The target was the DNA sulfur modification protein DndE from Candidatus Thiosymbion oneisti, possibly a single domain of it, and the starting design was a 63-residue minibinder.

Target sequence: MKPPVDHIRISSKGKETLIKLKKRTGIAHWNQLCRLALCRSLHLATKPTLPGPLDTAIEIDWKTFAGQYDSIFSALLLIRASRDGVRVDSPEELTSYVRAHLERGISTLNSIKALGDVVVQQVRI

Starting design: MSKIFKAFKSKGGYKKVAKSIIKFLKKGLKKIKKTKDPKKKAELYDEVIKILTELMQNLIANE

Folding the sequences together gives this model.
């Protein structure tokens, strides 16, 4: 129930990638793309790591980012952080961890050939 | 598991399935906590995360 971070933060490189994704998918809102990015990164088995110091080009408060999925995203991140050995009582470690997931997720979405298939095909379930 | 996927197919998105998702998550966490075998424990973590992320991708895509 308690959010893992107060805000999500996306680098300039991540923002450039999101702009390309917005054009490819027709998705109008940063929130939806960022939510998909988070899901893609959480789906990967490996622990994400930040490539180095990052700037912030997009900052969205957690409530706005998560929307109706607030509780489930908070729970998913805490479960995955526990699995990855991340200290869930460390705001600094959680912030870096969530950033790492979002940056990896954005990159993963951009490289996925079937992004349109994921968005359209999986809706049928 | 199957109940969550069926509820999703009946439409209504996250609002309709939210209770089932929370129940699935609570059951998964209890089972993980009770599991002593590290290999089985890791498998349970992976299963819960995979199912929820796949479901969440579909729900978000339907926004």
């Amino acid at each position: 129930m308690k959010p893992p971070v107060d805000h999500i933060r996306i680098s300039s490189k991540g923002k450039e990638t999101l702009i390309k994704l917005k054009k490819r998918t027709g998705i109008a809102h940063w929130n939806q793309l960022c939510r998909l990015a988070l899901c893609r990164s959480l789906h990967l088995a490996t622990k994400p790591t930040l490539p180095g110091p990052l700037d912030t080009a997009i900052e969205i408060d957690w409530k706005t980012f998560a929307g109706q999925y607030d509780s489930i995203f908070s729970a998913l991140l805490l479960i995955r952080a526990s699995r990855d050995g991340v200290r869930v009582d460390s705001p600094e470690e959680l912030t870096s961890y969530v950033r790492a997931h979002l940056e990896r997720g954005i990159s993963t979405l951009n490289s996925i050939k079937a992004l349109g298939d994921v968005v359209v095909q999986q809706v049928r379930i | 598991m199957s109940k969550i996927f069926k509820a999703f197919k009946s439409k209504g998105g996250y609002k309709k399935v939210a209770k089932s998702i929370i129940k699935f998550l609570k059951k998964g966490l209890k089972k993980i906590k009770k599991t002593k075998d590290p290999k089985k424990k890791a498998e349970l973590y992976d299963e819960v995360i995979k199912i929820l992320t796949e479901l969440m991708q579909n729900l978000i895509a339907n926004e």

All structures and outcomes here were computed, and none was measured in an experiment.

The binder lay against a largely helical face of the target. Its second helix touched target Gln68, Tyr69, Ile72 and Ile79. Its third helix ran from target Arg83, past Leu76 and His43, to Leu36, and the terminal Glu63 paired with target Arg35. Each mutant was built on and compared with the best design so far, called the template.

## Mutant 1: Thr53→His and Ile60→Gln

Both positions lay in the binder's third helix. Thr53 rested on target Leu42 and His43, while Ile60 packed against target Arg35, Leu36, Tyr69 and Phe73 and hydrogen-bonded through its backbone to Gln32. The pair ranked far worse, and no reliable binding pose emerged. Crowding by histidine or a polar amide in a greasy site could have been responsible.

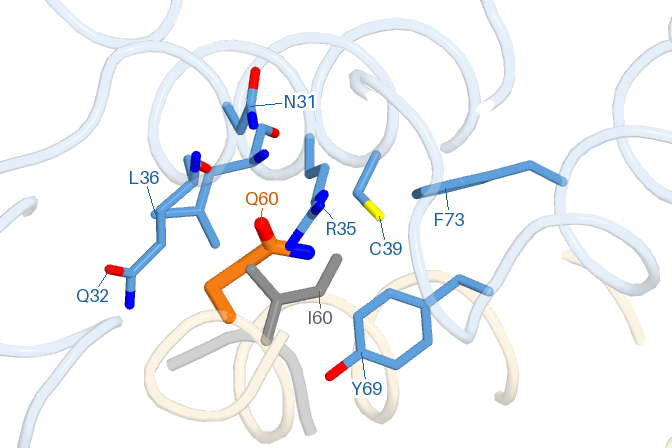
Ile60→Gln, overlaid on the earlier pose near target Arg35, Leu36, Tyr69 and Phe73, with the old side chain gray, the new one orange and target residues blue. Throughout, dashed lines are the polar contacts of just the one model drawn; the text counts only contacts that most of the models share.

## Mutant 2: Leu25→Asp

Leu25, in the second helix, lay against target Ile79. Aspartate was predicted to be damaging, leaving the binder's placement uncertain. Burying a charge against a hydrocarbon side chain was probably costly.

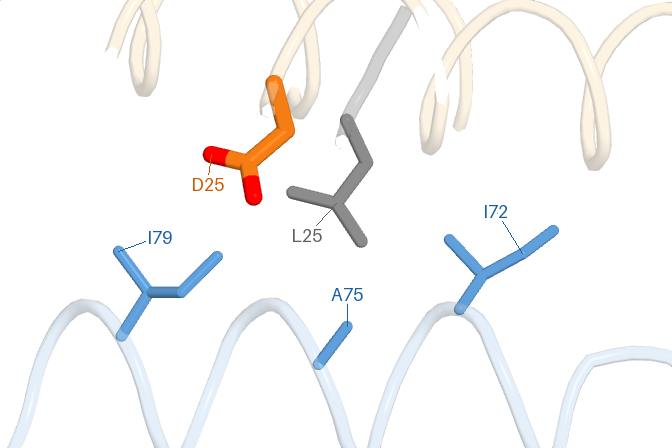
Leu25→Asp beside target Ile72, Ala75 and Ile79.

## Mutant 3: Tyr14→Met

In the second helix, Tyr14 contacted target Gln68, Tyr69 and Ile72. The substitution was predicted to be tolerated, without displacing the template. Methionine only grazed Gln68 and Tyr69, suggesting that the ring's contacts contributed little.

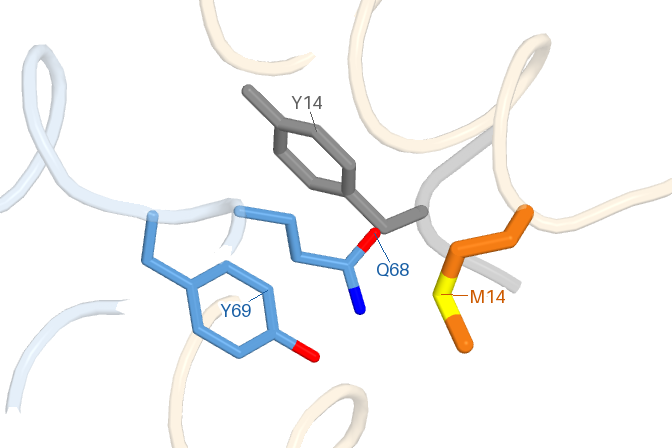
Tyr14→Met near target Gln68 and Tyr69, with the old binder overlaid on the new pose.

## Mutant 4: Leu29→Met

Leu29, further along that helix, touched target Ile79. The mutant scored level with the template and was set aside. Methionine kept the contact, apparently supplying an equivalent nonpolar surface.

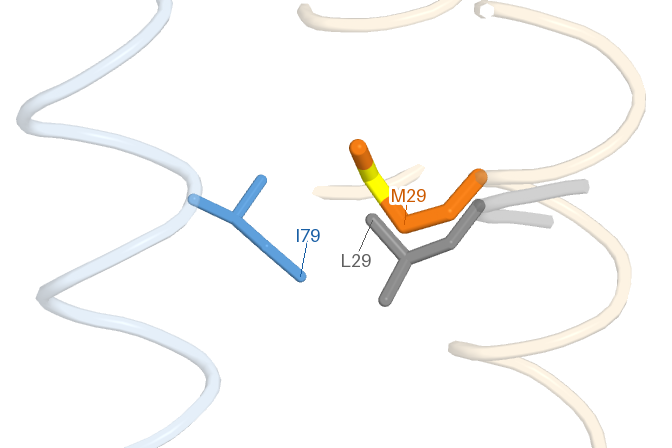
Leu29→Met beside target Ile79.

## Mutant 5: Glu63→Arg

The binder's last residue, Glu63, formed a salt bridge with target Arg35 and both hydrogen-bonded to and leaned on Tyr69. The calculation disfavored arginine and found no dependable pose. A long, positive side chain probably fitted poorly next to the positive Arg35.

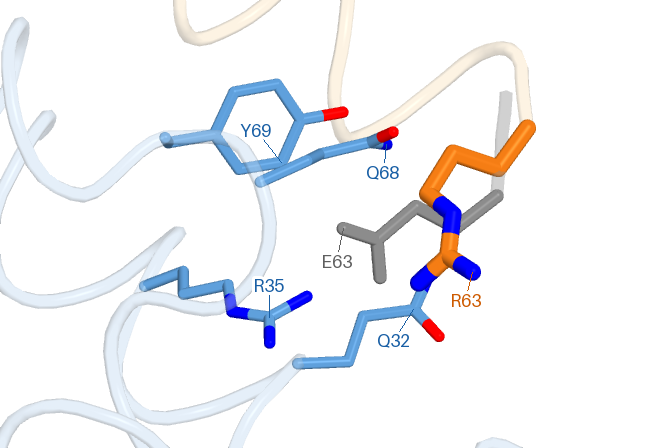
Glu63→Arg among target Gln32, Arg35, Gln68 and Tyr69.

## Mutant 6: Tyr14→Arg

The template still carried Tyr14 against target Gln68, Tyr69 and Ile72. Arginine was predicted to boost binding, and this mutant became the template. Arg14 itself held no lasting contact with the target. Elsewhere, binder Ile22 gained target Ile72, Leu25 gained Ala75 and Tyr45 gained Ser82, while Ile60 lost Phe73. A solvent-friendly side chain may have let the helices settle differently. Removing the ring seemed an insufficient explanation, since methionine had brought no gain.

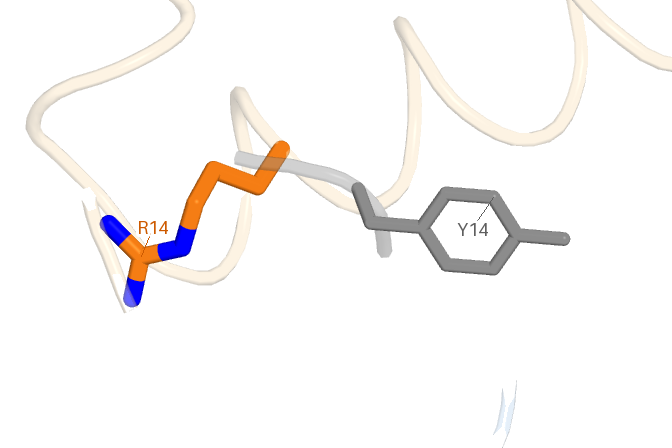
Tyr14→Arg, with the old binder overlaid on the new pose and no target residue near enough to draw.

## Mutant 7: Gln57→Met

In the template's third helix, Gln57 touched target Cys39 and Val118. The mutant ranked better and was carried forward. Met57 lay against Cys39, Arg40 and His43. Its flexible, nonpolar chain likely suited the cysteine and the carbon-rich parts of those neighbors better than an amide did.

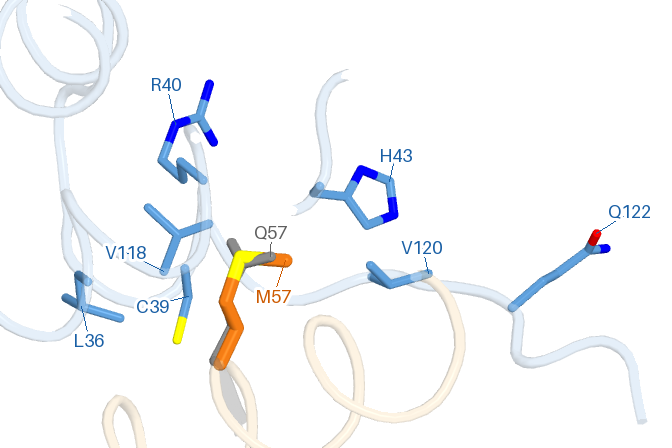
Gln57→Met near target Cys39, Arg40, His43 and Val118.

## Mutant 8: Met1→Glu and Ala18→Gly

Met1, at the binder's tip, rested on target Val123, and Ala18 in the second helix just brushed Ile72. The ranking was essentially unchanged, so the template stayed. Glu1 had no persistent contact, Gly18 remained at the fringe of Ile72, and binder Glu54 lost target Val120. These contacts appeared peripheral.

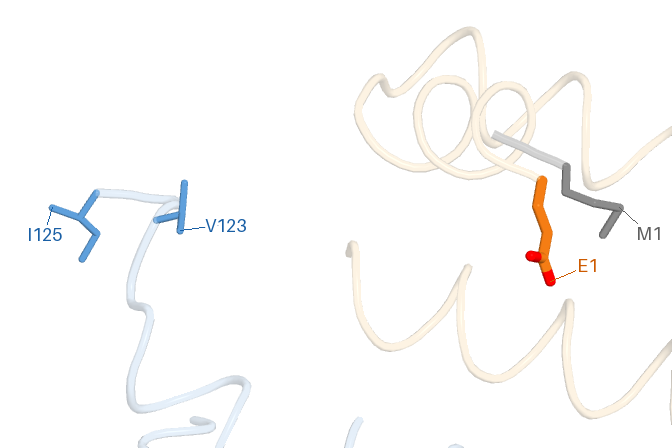
Met1→Glu near target Val123 and Ile125.

## Mutant 9: Met56→Leu and Asn58→Val

In the third helix, Met56 nestled against target Tyr69, Ile72 and Phe73, while Asn58 skimmed Val119 and Val120. Together the substitutions were predicted to diminish binding. Leu56 kept those partners and added Cys39, but Val58 made no stable contact, binder Thr53 lost target Leu76, and Glu54 lost Val120. Branched leucine may have shifted the helix, or valine, a weak helix former, may have unsettled it.

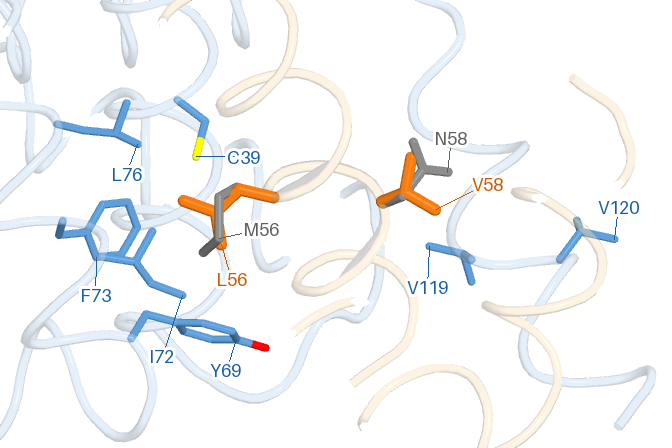
Met56→Leu and Asn58→Val near target Tyr69, Ile72, Phe73, Val119 and Val120.

## Mutant 10: Ile22→Met

Ile22, in the second helix, sat on target Ile72. The calculation was indifferent to methionine, which was not retained. It reached Ser71 as well as Ile72, but covering a small polar residue presumably added little.

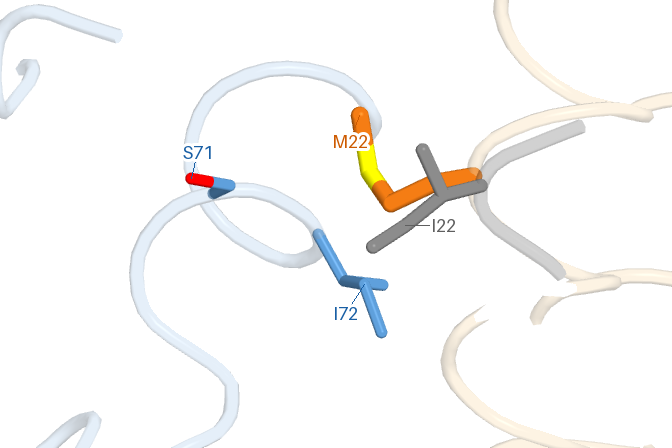
Ile22→Met beside target Ser71 and Ile72.

## Mutant 11: Glu63→Trp

Glu63 still engaged target Arg35 and Tyr69. With tryptophan, the design scored below the template. The ring lay on Gln68 instead, and binder Ile60 lost its packing against target Gln32. As with arginine, a large side chain seemed hard to accommodate here.

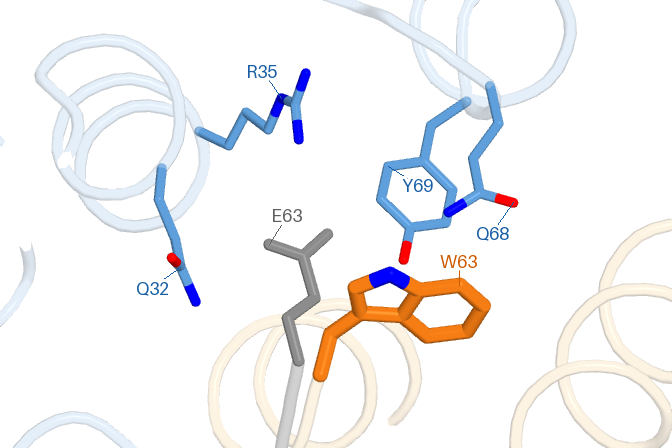
Glu63→Trp among target Gln32, Arg35, Gln68 and Tyr69.

## Mutant 12: Tyr45→Gln

Early in the third helix, Tyr45 covered target Ile79, Ser82 and Arg83. Glutamine was predicted to be advantageous and entered the template. It kept Ile79 and Arg83. Binder Ile32 now reached target Ile79, and Ala42 and Asp46 packed against Arg83, although Leu59 lost Tyr69. The slimmer side chain probably let its neighbors approach the target more closely.

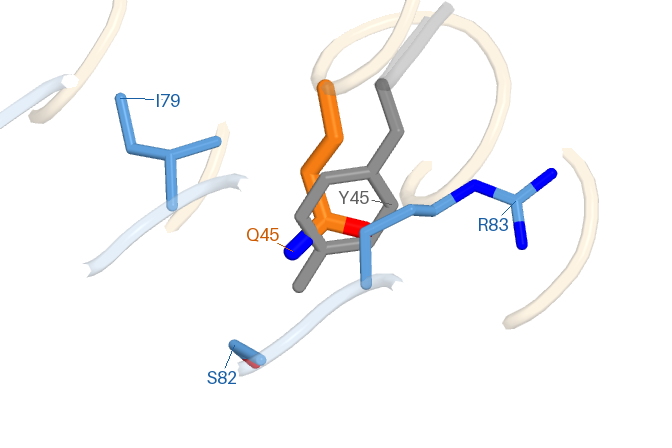
Tyr45→Gln beside target Ile79, Ser82 and Arg83.

## Mutant 13: Lys11→Arg and Ile49→Val

Lys11, in the second helix, had no regular partner on the target, whereas Ile49 in the third touched Ile79 and Arg80. The pair was predicted to be tolerated but was not adopted. Arg11 stayed free, and Val49 contacted target Leu42, Leu76 and Ile79. Binder Ala42 gained a backbone hydrogen bond to target Arg83, Lys50 met His43, and Thr53 met Cys39. These conservative changes seemingly rearranged the packing without improving it.

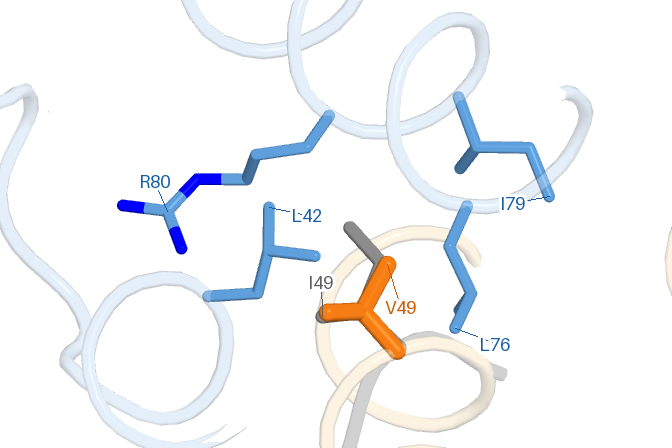
Ile49→Val among target Leu42, Leu76, Ile79 and Arg80.

## Mutant 14: Ile22→Met

In the template now carrying Gln45, Ile22 still lay on target Ile72. Methionine ranked about the same, and isoleucine stayed. Met22 again added Ser71, and binder Leu59 regained target Tyr69. Either hydrophobic residue appeared adequate.

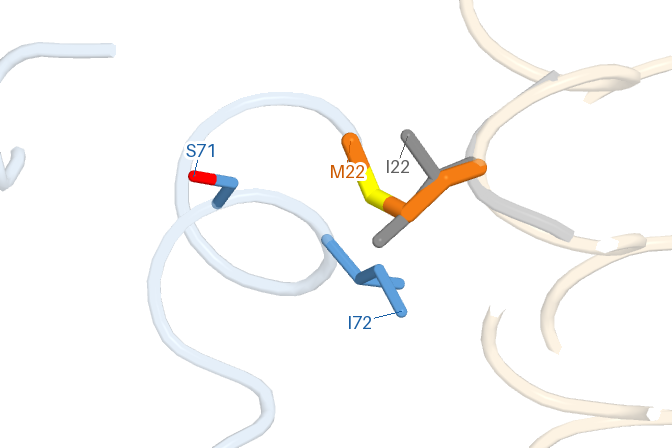
Ile22→Met on the updated template, beside target Ser71 and Ile72.

## Mutant 15: Leu52→Val and Ala61→Leu

In the third helix, Leu52 touched target Leu76 and Ala61 touched Leu115. This mutant scored above the template and replaced it. Val52 kept Leu76, while Leu61 spanned Leu36 and Leu115. Binder Met56 gained target Cys39, and Leu59 took up Tyr69 as Ile60 left it. Leucine may have filled spare hydrophobic space, and valine may have eased the fit, but neither was tested alone.

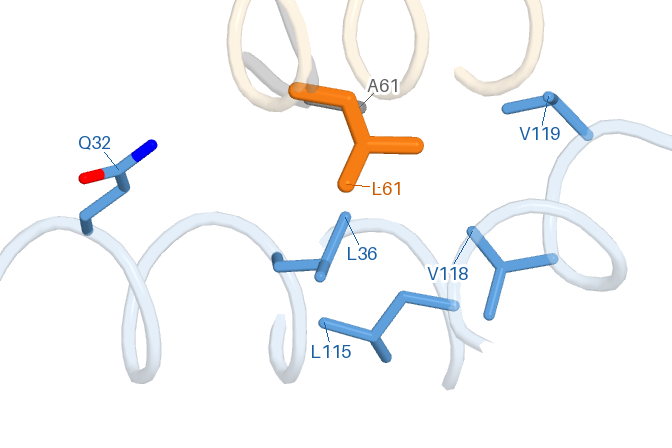
Ala61→Leu near target Leu36, Leu115, Val118 and Val119.

## Mutant 16: Ile49→Val and Thr53→Ser

Binder Ile49 rested on target Ile79 and Arg80, and Thr53 on Leu42, His43 and Leu76. Shortening both was predicted to be neutral, and the template stood. Val49 added Leu42, and Ser53 exchanged Leu76 for Cys39. Binder Lys50 gained target His43, while Glu54 lost its hydrogen bond and packing there and Leu61 lost Leu115. Gains and losses may have cancelled.

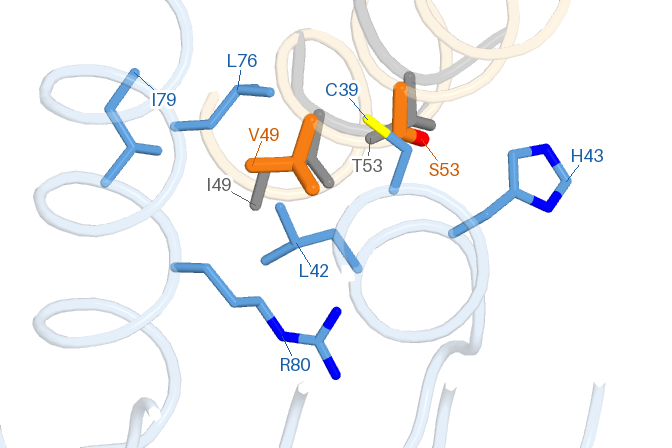
Ile49→Val and Thr53→Ser near target Cys39, Leu42, His43, Leu76 and Ile79.

## Mutant 17: Glu63→Ala

Glu63 had retained its salt bridge to target Arg35 and its hydrogen bond to Tyr69. Alanine was predicted to be tolerated, leaving the template in place. It merely brushed Gln32, and binder Gln45 lost a hydrogen bond to target Ser82. The salt bridge thus looked dispensable, suggesting that arginine and tryptophan had suffered from their own bulk or, for arginine, charge.

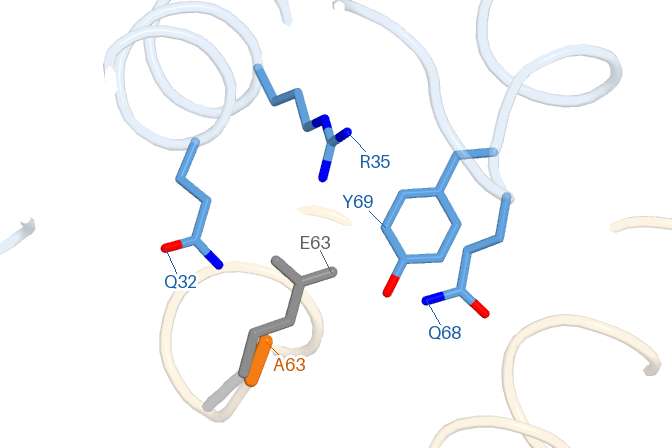
Glu63→Ala near target Gln32, Arg35, Gln68 and Tyr69.

## The final design and what the target favored

The best design was mutant 15, carrying Tyr14→Arg, Tyr45→Gln, Leu52→Val, Gln57→Met and Ala61→Leu. It ranked far better than the start, with a confidently predicted interface.

Final design: MSKIFKAFKSKGGRKKVAKSIIKFLKKGLKKIKKTKDPKKKAELQDEVIKIVTELMMNLILNE

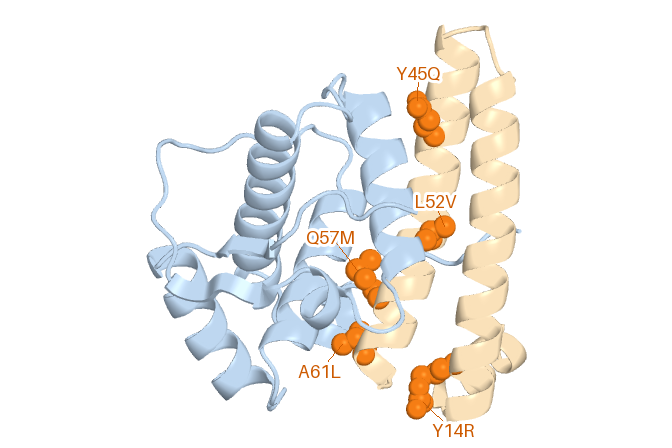
The final complex, with the target pale blue, the binder pale orange and the side chains that differ from the start as orange spheres.

The predictions favored a mostly nonpolar interface. Binder Ile21, Ile22, Leu25, Leu29 and Ile32 covered target Ile72, Ala75 and Ile79, and methionine served equally well at 22 or 29. In the third helix, Ile49, Val52 and Thr53 met target Leu42, Leu76 and Ile79, with valine at 49 and serine at 53 acceptable. Met56, Met57, Ile60 and Leu61 covered the patch around target Leu36, Cys39, Phe73 and Leu115, where methionine at 57 was an advantage on its own.

At the edges, the calculation preferred polar residues to tyrosine: arginine at binder position 14, and glutamine at 45, beside the salt bridge from binder Asp46 to target Arg83. Position 63 accepted glutamate or alanine. The predictions argued against aspartate at 25, arginine or tryptophan at 63, and the pairs His53 with Gln60 and Leu56 with Val58, whose members were never assessed separately.